Mutating a nanobody against a PaaX family regulator

The target is a PaaX family transcriptional regulator from Alicyclobacillus, possibly just one domain of it.

Target sequence: MRPASLCFTIFGDNFRDLNVKVWVGSLIRYLGALGVTENAARVTFSRMVQQGLLEVFRNGQKSYYALSEQGKRRILDGVRRVYNWEEPRWDREWQVVVCNVSQLERETRERLRHELEWMGFGSLGRDLWVSPHKRYNALRQMLEEYGLTNRVHVFTALYEGPQFMQDVVHQAWDMEDVARRYDAFVVEFSSRHQMFHQKMVMGELTAEEAFVERTQLVHEFRKFLFIDPRLPTELLPPDWIGNEARQLFRRHHEFLSPLAERYFYEHLELLD

Starting nanobody, numbered sequentially rather than by an antibody scheme: EVQLVESGGGLVQAGGSLRLSCVASGITLKNNPMAWYRQPPGNERDWVATIYKSFPFYADSVKGRFTVSRDNAKNTLYLQMNSLEPEDTATYYCWDIPRAIWGQGTLVTVSS

Modelled complex:
């Protein structure tokens, strides 16, 4: 696991108020529990400051770190989203992106495809992408950044066939791959949930173990923010495995929280 | 002997308010990290709020409606619950973080 990514997970999962200044010793302890050496942690903090994600404050002999505004936004748009998967009801409209990609340089074409897929768009061919979600502001900003405003057309449209809507979904997204990834998560964490529950019953679950497990749980589940297009229920099969994965995430997270919180506060020092 | 005793639960109509208390004995609550959890019928315990020194923290589901505070003179932790919803129905527990001690719980029932 990358130390910077773990650092963001720790901030997002434990620091309910992101406007805090955290002692470096606390952060080193938390990363240390996850197998990150003190030296690797310090190098990581220095790089995150250089990247404008953290700010350093000194008080006597102690150094404290705070998230910058950029760092806070990354957490709010990223790891924090795992706790609130609320989606508006689908209005049955598609956002459609059209671009003649053969007229783009190879690097620009690959970047456009990557950005659209990251936004959750699915492809209906070389030049056509669709999404049930309205991503207009993010899409416009990306197109302006890459100088593509005059190369792309964006529509809001109703699908009228002639194929079934499920055929569109199957063509546009590899939902079988998404389902396999969710299934792997459910298999692994169902087993871990049972094991940790047994340890709790036996009085053998430590606060450190609960903190580590909860952090790993969040770290693994947040990866789905980047691969799951989060299609409306109407476009998903019955008993969608993503729903089971989310329920398991919530149950395991809530189960671990009392002891994980004990470990977190035991080692926490904030600057007032 | 350390004990935590919750009180103030009861039946309340939706939109109403309640104030829960957690009286501690055998420890001082000043600067002690404390939390409120709740357990809806047939479900796991959910985190509600934490107070760490002067820093209050809240679950998203209660933010803006609930306020955690403490009175050092009375050695008591409070949870002020406003704009209550039927989904807030649960047994509410006080949690002493350093000693890993639960209170006995106080039932809150919110009717529609």
């Amino acid at each position: 696991m990358r130390p910077a990514s773990l650092c963001f997970t720790i901030f997002g999962d434990n620091f309910r108020d992101l406007n805090v200044k955290v002692w470096v010793g606390s952060l080193i302890r938390y990363l240390g529990a996850l197998g990150v050496t003190e030296n690797a942690a310090r190098v990581t903090f220095s790089r995150m400051v250089q990247q404008g994600l953290l700010e350093v404050f000194r008080n006597g002999q102690k150094s404290y770190y705070a998230l910058s505004e950029q760092g806070k936004r990354r957490i709010l748009d990223g790891v924090r989203r795992v706790y609130n998967w609320e989606e508006p009801r689908w209005d049955r409209e598609w956002q459609v992106v059209v671009c003649n990609v053969s007229q783009l340089e190879r690097e620009t074409r690959e970047r456009l495809r990557h950005e659209l897929e990251w936004m959750g768009f699915g492809s209906l061919g070389r030049d056509l992408w669709v999404s049930p979600h309205k991503r207009y502001n993010a899409l416009r900003q990306m197109l302006e950044e890459y100088g593509l405003t005059n190369r792309v057309h964006v529509f809001t449209a109703l699908y009228e066939g002639p194929q079934f809507m499920q055929d569109v979904v199957h063509q546009a997204w590899d939902m079988e791959d998404v389902a396999r990834r969710y299934d792997a998560f459910v298999v692994e964490f169902s087993s871990r949930h049972q094991m940790f529950h047994q340890k709790m019953v036996m009085g053998e679950l430590t606060a450190e173990e609960a903190f580590v497990e909860r952090t790993q749980l969040v770290h693994e589940f947040r990866k789905f923010l980047f691969i799951d297009p989060r299609l409306p229920t109407e476009l998903l099969p019955p008993d969608w495995i993503g729903n089971e994965a989310r329920q398991l995430f919530r149950r395991h997270h809530e189960f671990l929280s009392p002891l994980a919180e004990r470990y977190f506060y035991e080692h926490l020092e904030l600057l007032d | 002997e350390v004990q935590l005793v919750e009180s103030g639960g009861g039946l309340v109509q939706a939109g109403g308010s309640l104030r829960l208390s957690c009286v501690a004995s055998g420890i001082t609550l000043k600067n002690n990290p404390m939390a409120w959890y709740r357990q809806p019928p047939g479900n796991e315990r959910d985190w509600v709020a934490t107070i760490y020194k002067s820093f209050p923290f809240y679950a998203d589901s209660v933010k803006g409606r609930f306020t955690v505070s403490r009175d050092n003179a009375k050695n008591t932790l409070y949870l002020q619950m406003n704009s209550l919803e039927p989904e807030d129905t649960a047994t509410y527990y006080c949690w002493d973080i350093p000693r890993a001690i639960w209170g006995q719980g106080t039932l809150v029932t919110v009717s529609s």

Every structure and every statement about binding here comes from a computed prediction of the interface, not from measurement.

1. Problem: Y52, in the nanobody's CDR2, lies against target Y265, L268 and L270 and hydrogen bonds to the L268 backbone. What does Y52V do?

Solution: Predicted affinity falls, and the starting design remains the reference. The candidate has no reliable placement on the target. Valine is hydrophobic, but it probably cannot span these three residues, and it has no hydroxyl to offer the backbone.

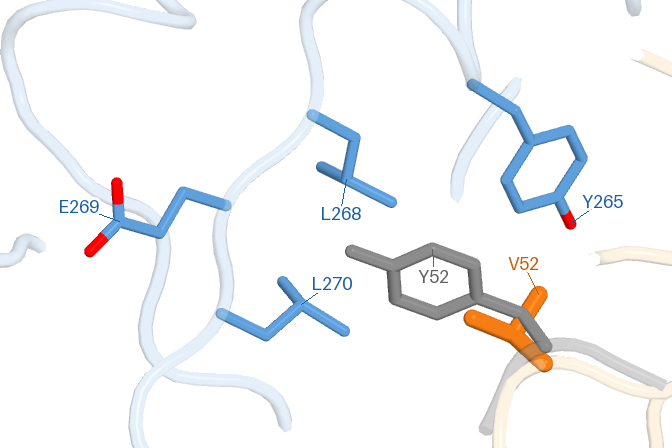
Y52V is overlaid on the earlier pose near Y265, L268 and L270, with the old side chain gray, the new one orange and target residues blue. Here and below, any dashes link polar atoms that lie close in one sampled model; the description keeps to bonds found in a majority of the models.

2. Problem: P33 in CDR1 touches target Y265, while F55 in CDR2 rests on target L270 and D272. How does P33A/F55I fare?

Solution: The pair is predicted to destabilize the complex and is dropped. No dependable pose emerges. Losing proline's rigidity or phenylalanine's flat face could be responsible, but the two effects cannot be separated.

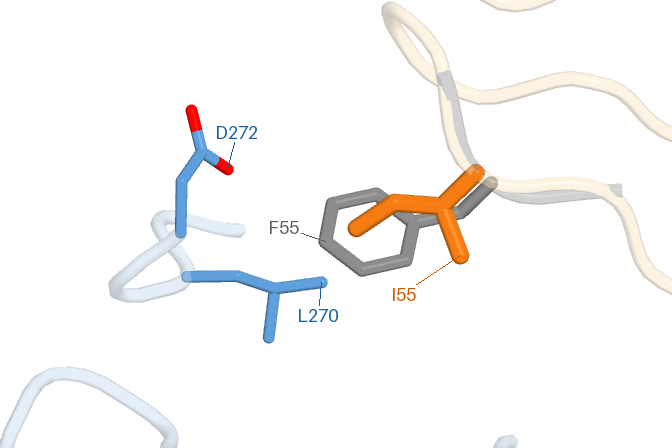
F55I is shown beside target L270 and D272.

3. Problem: F57 in CDR2 contacts target R16, D17 and Y265, and A100 in CDR3 contacts target R262. What follows from F57D/A100Y?

Solution: Computed binding goes down, so the reference stands. The model cannot settle on a binding arrangement. Aspartate might pair with R16, but it also brings negative charge near D17 and removes a ring, while tyrosine needs much more room than alanine. Either mutation could be the cause.

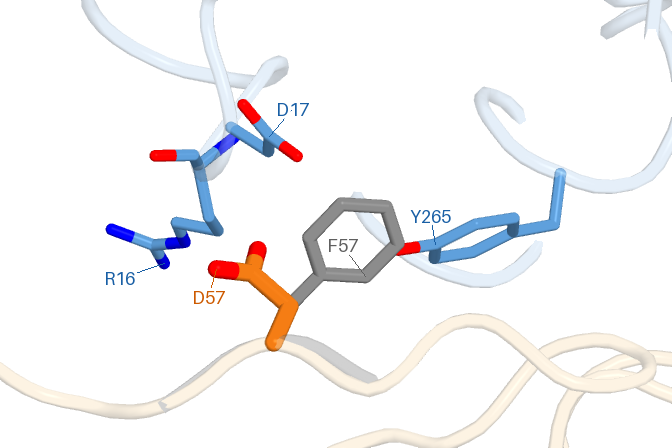
F57D is overlaid on the earlier pose near target R16, D17 and Y265.

4. Problem: W95 in CDR3 sits against P258, on a target helix. What happens when W95Y swaps one aromatic residue for another?

Solution: Predicted affinity rises sharply, and this candidate becomes the reference. Y95 keeps the contact with P258 and adds a hydrogen bond to its backbone. Tyrosine seems to suit the spot because its ring covers the proline while its hydroxyl reaches the carbonyl.

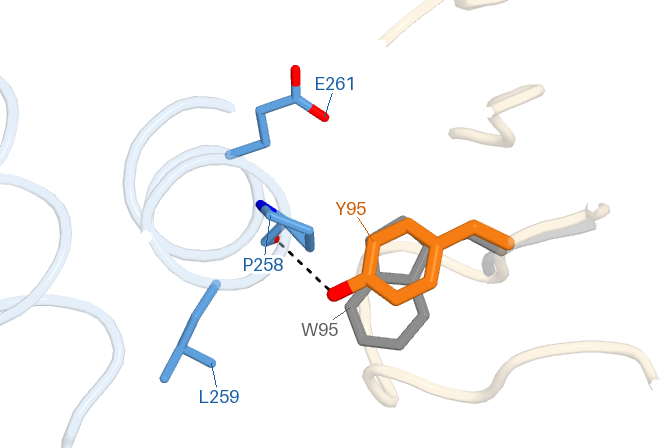
W95Y is shown with target P258, L259 and E261.

5. Problem: Nanobody P33 and Y52 both touch target Y265, and Y52 also engages L268 and L270. What is the effect of P33Q/Y52R?

Solution: The modelled interaction gets much weaker, and neither mutation is kept. With no trustworthy pose, the reason can only be inferred: two flexible, polar side chains may be poor replacements for rings on a largely hydrophobic patch.

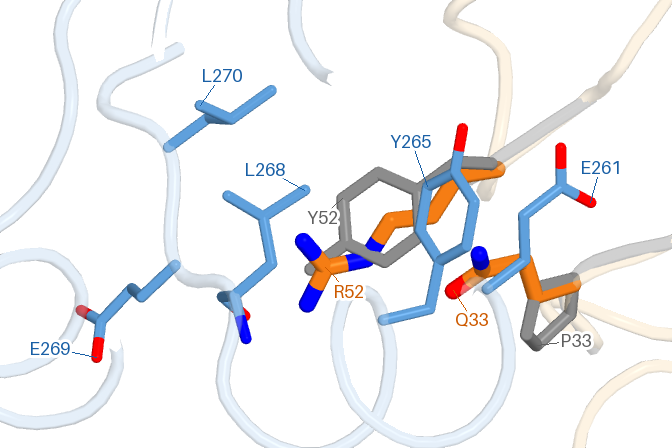
P33Q/Y52R is overlaid on the earlier pose near target E261, Y265, L268 and L270.

6. Problem: In the current reference, nanobody F57 contacts only D17, in a target loop. What does the larger ring of F57W bring?

Solution: The mutation is predicted to be severely damaging and is set aside. Yet W57 reaches target R16 and Y265 as well as D17. The contacts do not explain the loss, which shows that touching more residues need not improve a prediction.

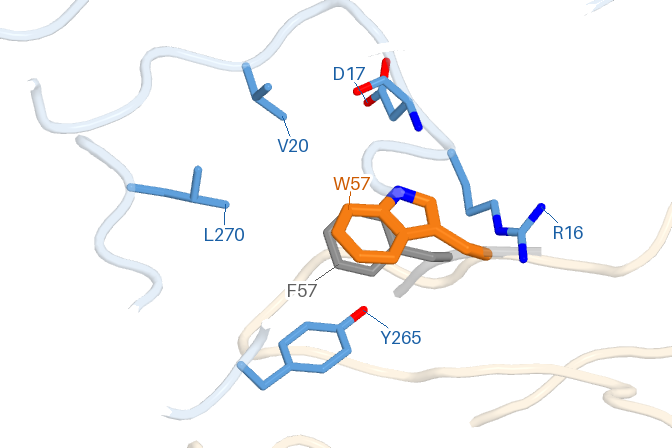
F57W is shown among target R16, D17, V20, Y265 and L270.

7. Problem: In CDR3, Y95 touches and hydrogen bonds to target P258, and the backbone of P98 bonds to target R262. How does Y95L/P98G compare?

Solution: Computed binding goes down steeply, leaving the reference as it is. G98 keeps the backbone bond, but L95 makes no consistent contact. The nanobody shifts: its I97 meets target E261, while framework Y37 loses target P258 and E261. Removing the tyrosine is a plausible cause, though glycine may also loosen the loop.

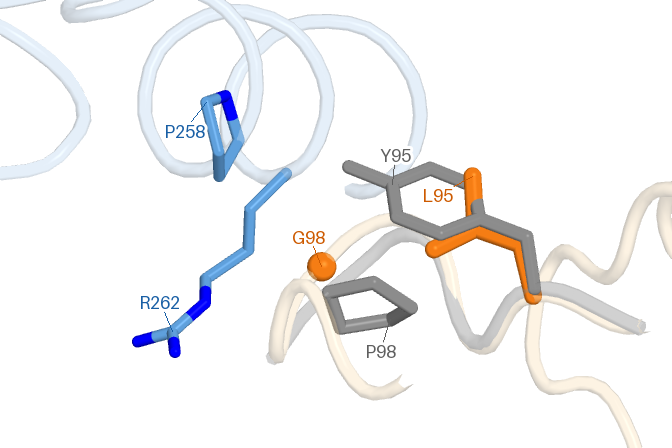
Y95L/P98G is shown near target P258 and R262, with the old nanobody laid onto the new pose.

8. Problem: Nanobody F57 lies against target D17, and P98 makes its backbone bond to target R262. What comes of F57R/P98M?

Solution: This pair is predicted to stabilize the complex and joins Y95 in the new reference. R57 touches target L18 and forms a salt bridge with E261. M98 retains the backbone bond and adds contacts with target Y265 and E266. Elsewhere, nanobody K63 pairs with target D17, F55 reaches target V20 and W47 gains a backbone bond to target E254, while Y37 and Y52 each lose a hydrogen bond. Charge pairing and methionine's reach along the helix may both help, but neither is tested alone.

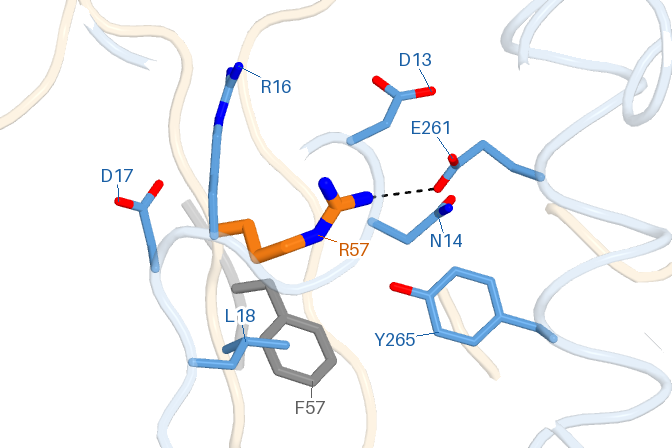
F57R is shown with target R16, D17, L18, E261 and Y265.

9. Problem: Nanobody F55 now touches target L18, V20 and L270, while R57 touches L18 and pairs with E261. Where does F55H/R57F lead?

Solution: Predicted affinity falls a long way, and the candidate is discarded. In a shifted pose, H55 contacts target L270 and hydrogen bonds to D272, and F57 rests on R16 and D17. Nanobody Y52 regains its backbone bond, but the salt bridge is gone and nanobody E44 approaches the like-charged target E254. The new hydrogen bonds apparently fail to offset these costs.

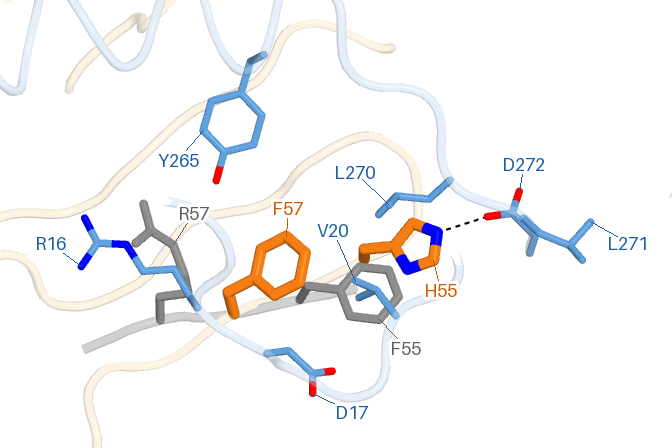
F55H/R57F is shown near target R16, D17, V20, L270 and D272.

10. Problem: P33 in CDR1 and T50 in CDR2 both lie against target Y265. What results from the larger hydrophobic side chains of P33I/T50M?

Solution: The pair is predicted to destabilize the complex greatly, so the reference holds. No credible pose is found. The space around Y265 may be too tight for added bulk, although the blame cannot be assigned to either position.

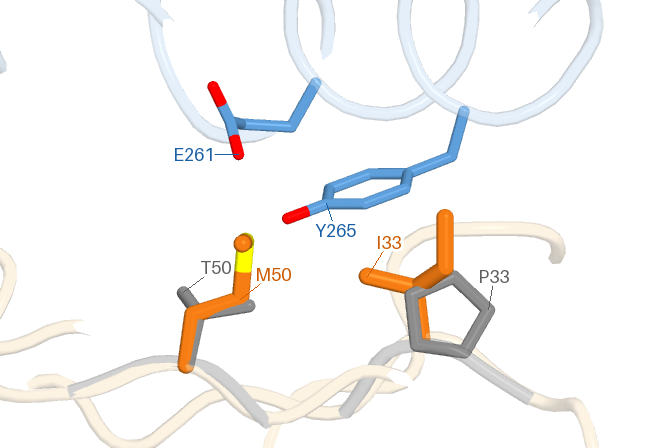
P33I/T50M is overlaid on the earlier pose near target E261 and Y265.

11. Problem: Nanobody Y95 touches target P258 and bonds to its backbone, while I97 contacts target E261, R262 and Y265. What does Y95W/I97V change?

Solution: The modelled interaction gets weaker, and both mutations are left behind. W95 touches P258 without the hydrogen bond, and the shorter V97 no longer reaches Y265. Nanobody D60 also comes near the like-charged target D17. The result agrees with candidate 4's preference for tyrosine, though valine may contribute.

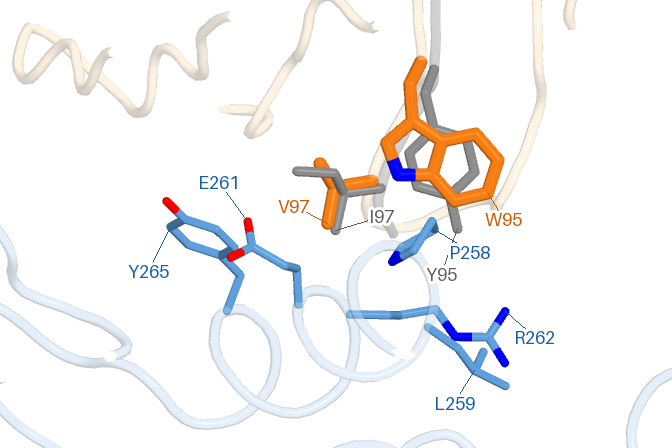
Y95W/I97V is shown with target P258, E261, R262 and Y265.

12. Problem: Nanobody T50 touches target Y265, and Y52 covers Y265, L268 and L270. How does the complex respond to T50R/Y52N?

Solution: Computed binding goes down heavily, and the reference is retained. The nanobody cannot be placed with any certainty. Arginine may crowd Y265, and asparagine probably covers the leucines poorly.

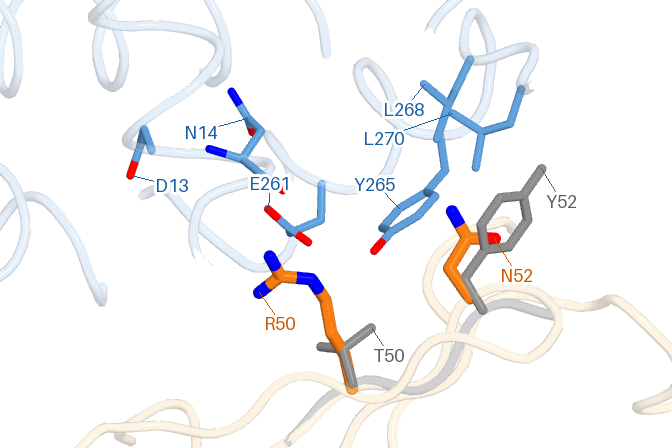
T50R/Y52N is overlaid on the earlier pose near target E261, Y265, L268 and L270.

13. Problem: Nanobody R57 contacts target L18 and pairs with E261, while A100 only grazes target R262. What is the outcome of R57W/A100I?

Solution: The pair is predicted to be advantageous, and the reference now carries W57, Y95, M98 and I100. The pose shifts, with W57 spanning target R16, D17, Y265 and L270, and I100 meeting target P258 and L259. Nanobody Y37 leaves target P258 to hydrogen bond with R16, and Y52 recovers its bond to the target L268 backbone. Broader hydrophobic contact may outweigh the lost salt bridge. Since W57 fares badly in candidate 6, its value probably depends on its company, here M98 and I100.

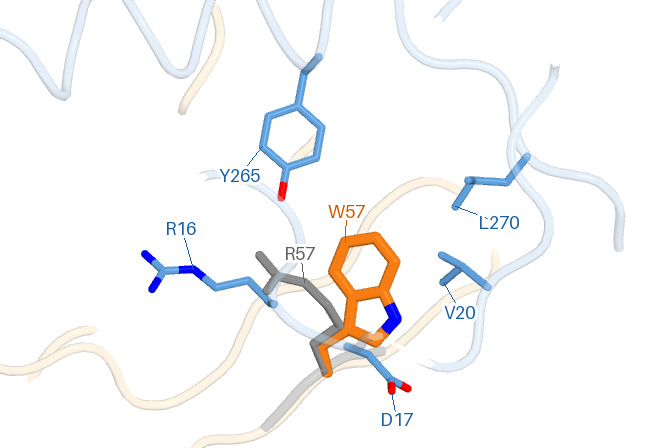
R57W is shown near target R16, D17, Y265 and L270, with the old nanobody laid onto the new pose.

14. Problem: I97 in CDR3 rests against target E261 and Y265. What does the polar side chain of I97N do here?

Solution: The mutation is predicted to be tolerated, with essentially no change, and the reference keeps I97. N97 still touches Y265 and now hydrogen bonds to E261. That bond may roughly compensate for the lost hydrophobic contact.

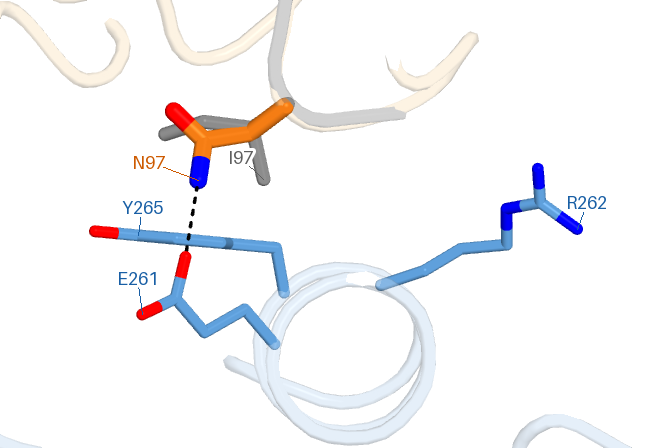
I97N is shown beside target E261, R262 and Y265.

15. Problem: Nanobody Y52 contacts target Y265, L268 and L270 and bonds to the L268 backbone, while F55 touches L270 and D272. What about Y52H/F55G?

Solution: Predicted affinity falls drastically, and the pair is not adopted. The pose becomes too uncertain to interpret. Histidine is shorter and more polar than tyrosine, and glycine has no side chain, so together they probably leave the target's C-terminal loop poorly covered.

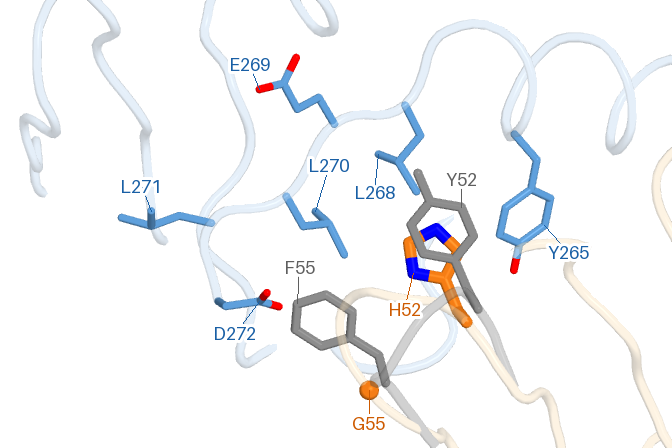
Y52H/F55G is overlaid on the earlier pose near target Y265, L268, L270 and D272.

16. Problem: Nanobody P33 sits against target Y265. What difference does P33L make on its own?

Solution: The modelled interaction gets weaker, so proline stays. L33 still touches Y265, and the contacts offer no explanation. Proline's compact ring may fit better or help hold CDR1 in shape.

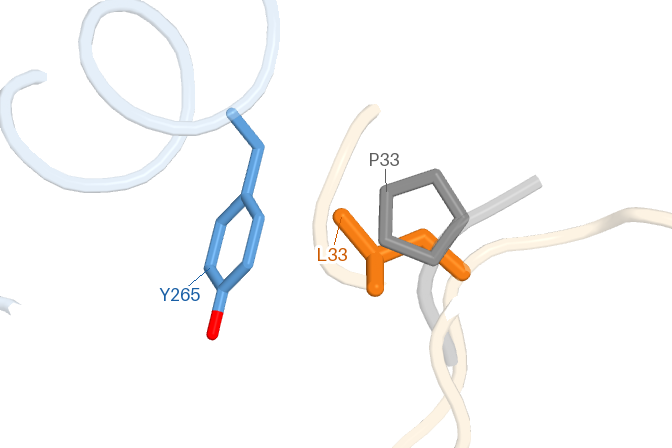
P33L is shown next to target Y265.

The best design is candidate 13, which differs from the start by F57W/W95Y/P98M/A100I. Its predicted binding is much stronger, and its interface is modelled with confidence.

Final sequence: EVQLVESGGGLVQAGGSLRLSCVASGITLKNNPMAWYRQPPGNERDWVATIYKSFPWYADSVKGRFTVSRDNAKNTLYLQMNSLEPEDTATYYCYDIMRIIWGQGTLVTVSS

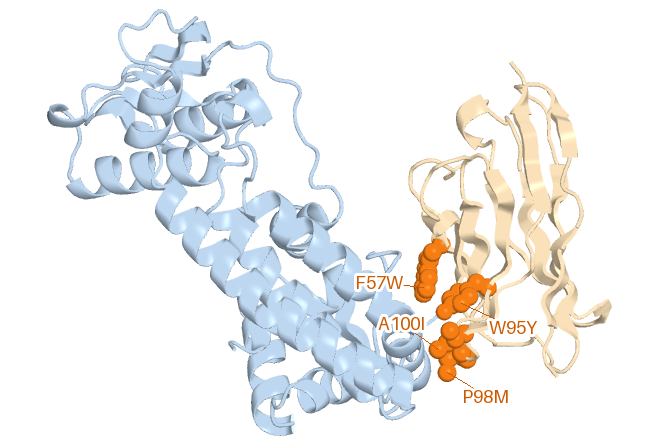
The final complex is shown with the target pale blue, the nanobody pale orange and the mutated side chains as orange spheres.

The predictions favor a binder that surrounds target Y265 and covers the neighboring loop with aromatic rings. Nanobody P33, Y52, W57 and I97 all meet Y265. Y52 also engages target L268, F55 covers L270 and D272, and S54 hydrogen bonds to D272. Framework Y37 and W47 join W57 at target R16.

Along the target helix, the predictions favor hydrophobic reach from CDR3, with M98 at R262 and E266 and I100 at P258 and L259, although each arrives with a second mutation. Position 97 accepts isoleucine or asparagine. Tyrosine at 95 gives the only isolated gain, though it is not among the final pose's main contacts. Position 57 depends on context, with arginine and tryptophan each appearing in an improved pair.

The predictions argue against replacing P33 or Y52. They also disfavor every candidate that enlarges T50 or replaces F55, though these mutations are seen only in pairs. An added contact or hydrogen bond is best judged alongside what the rest of the modelled interface gives up.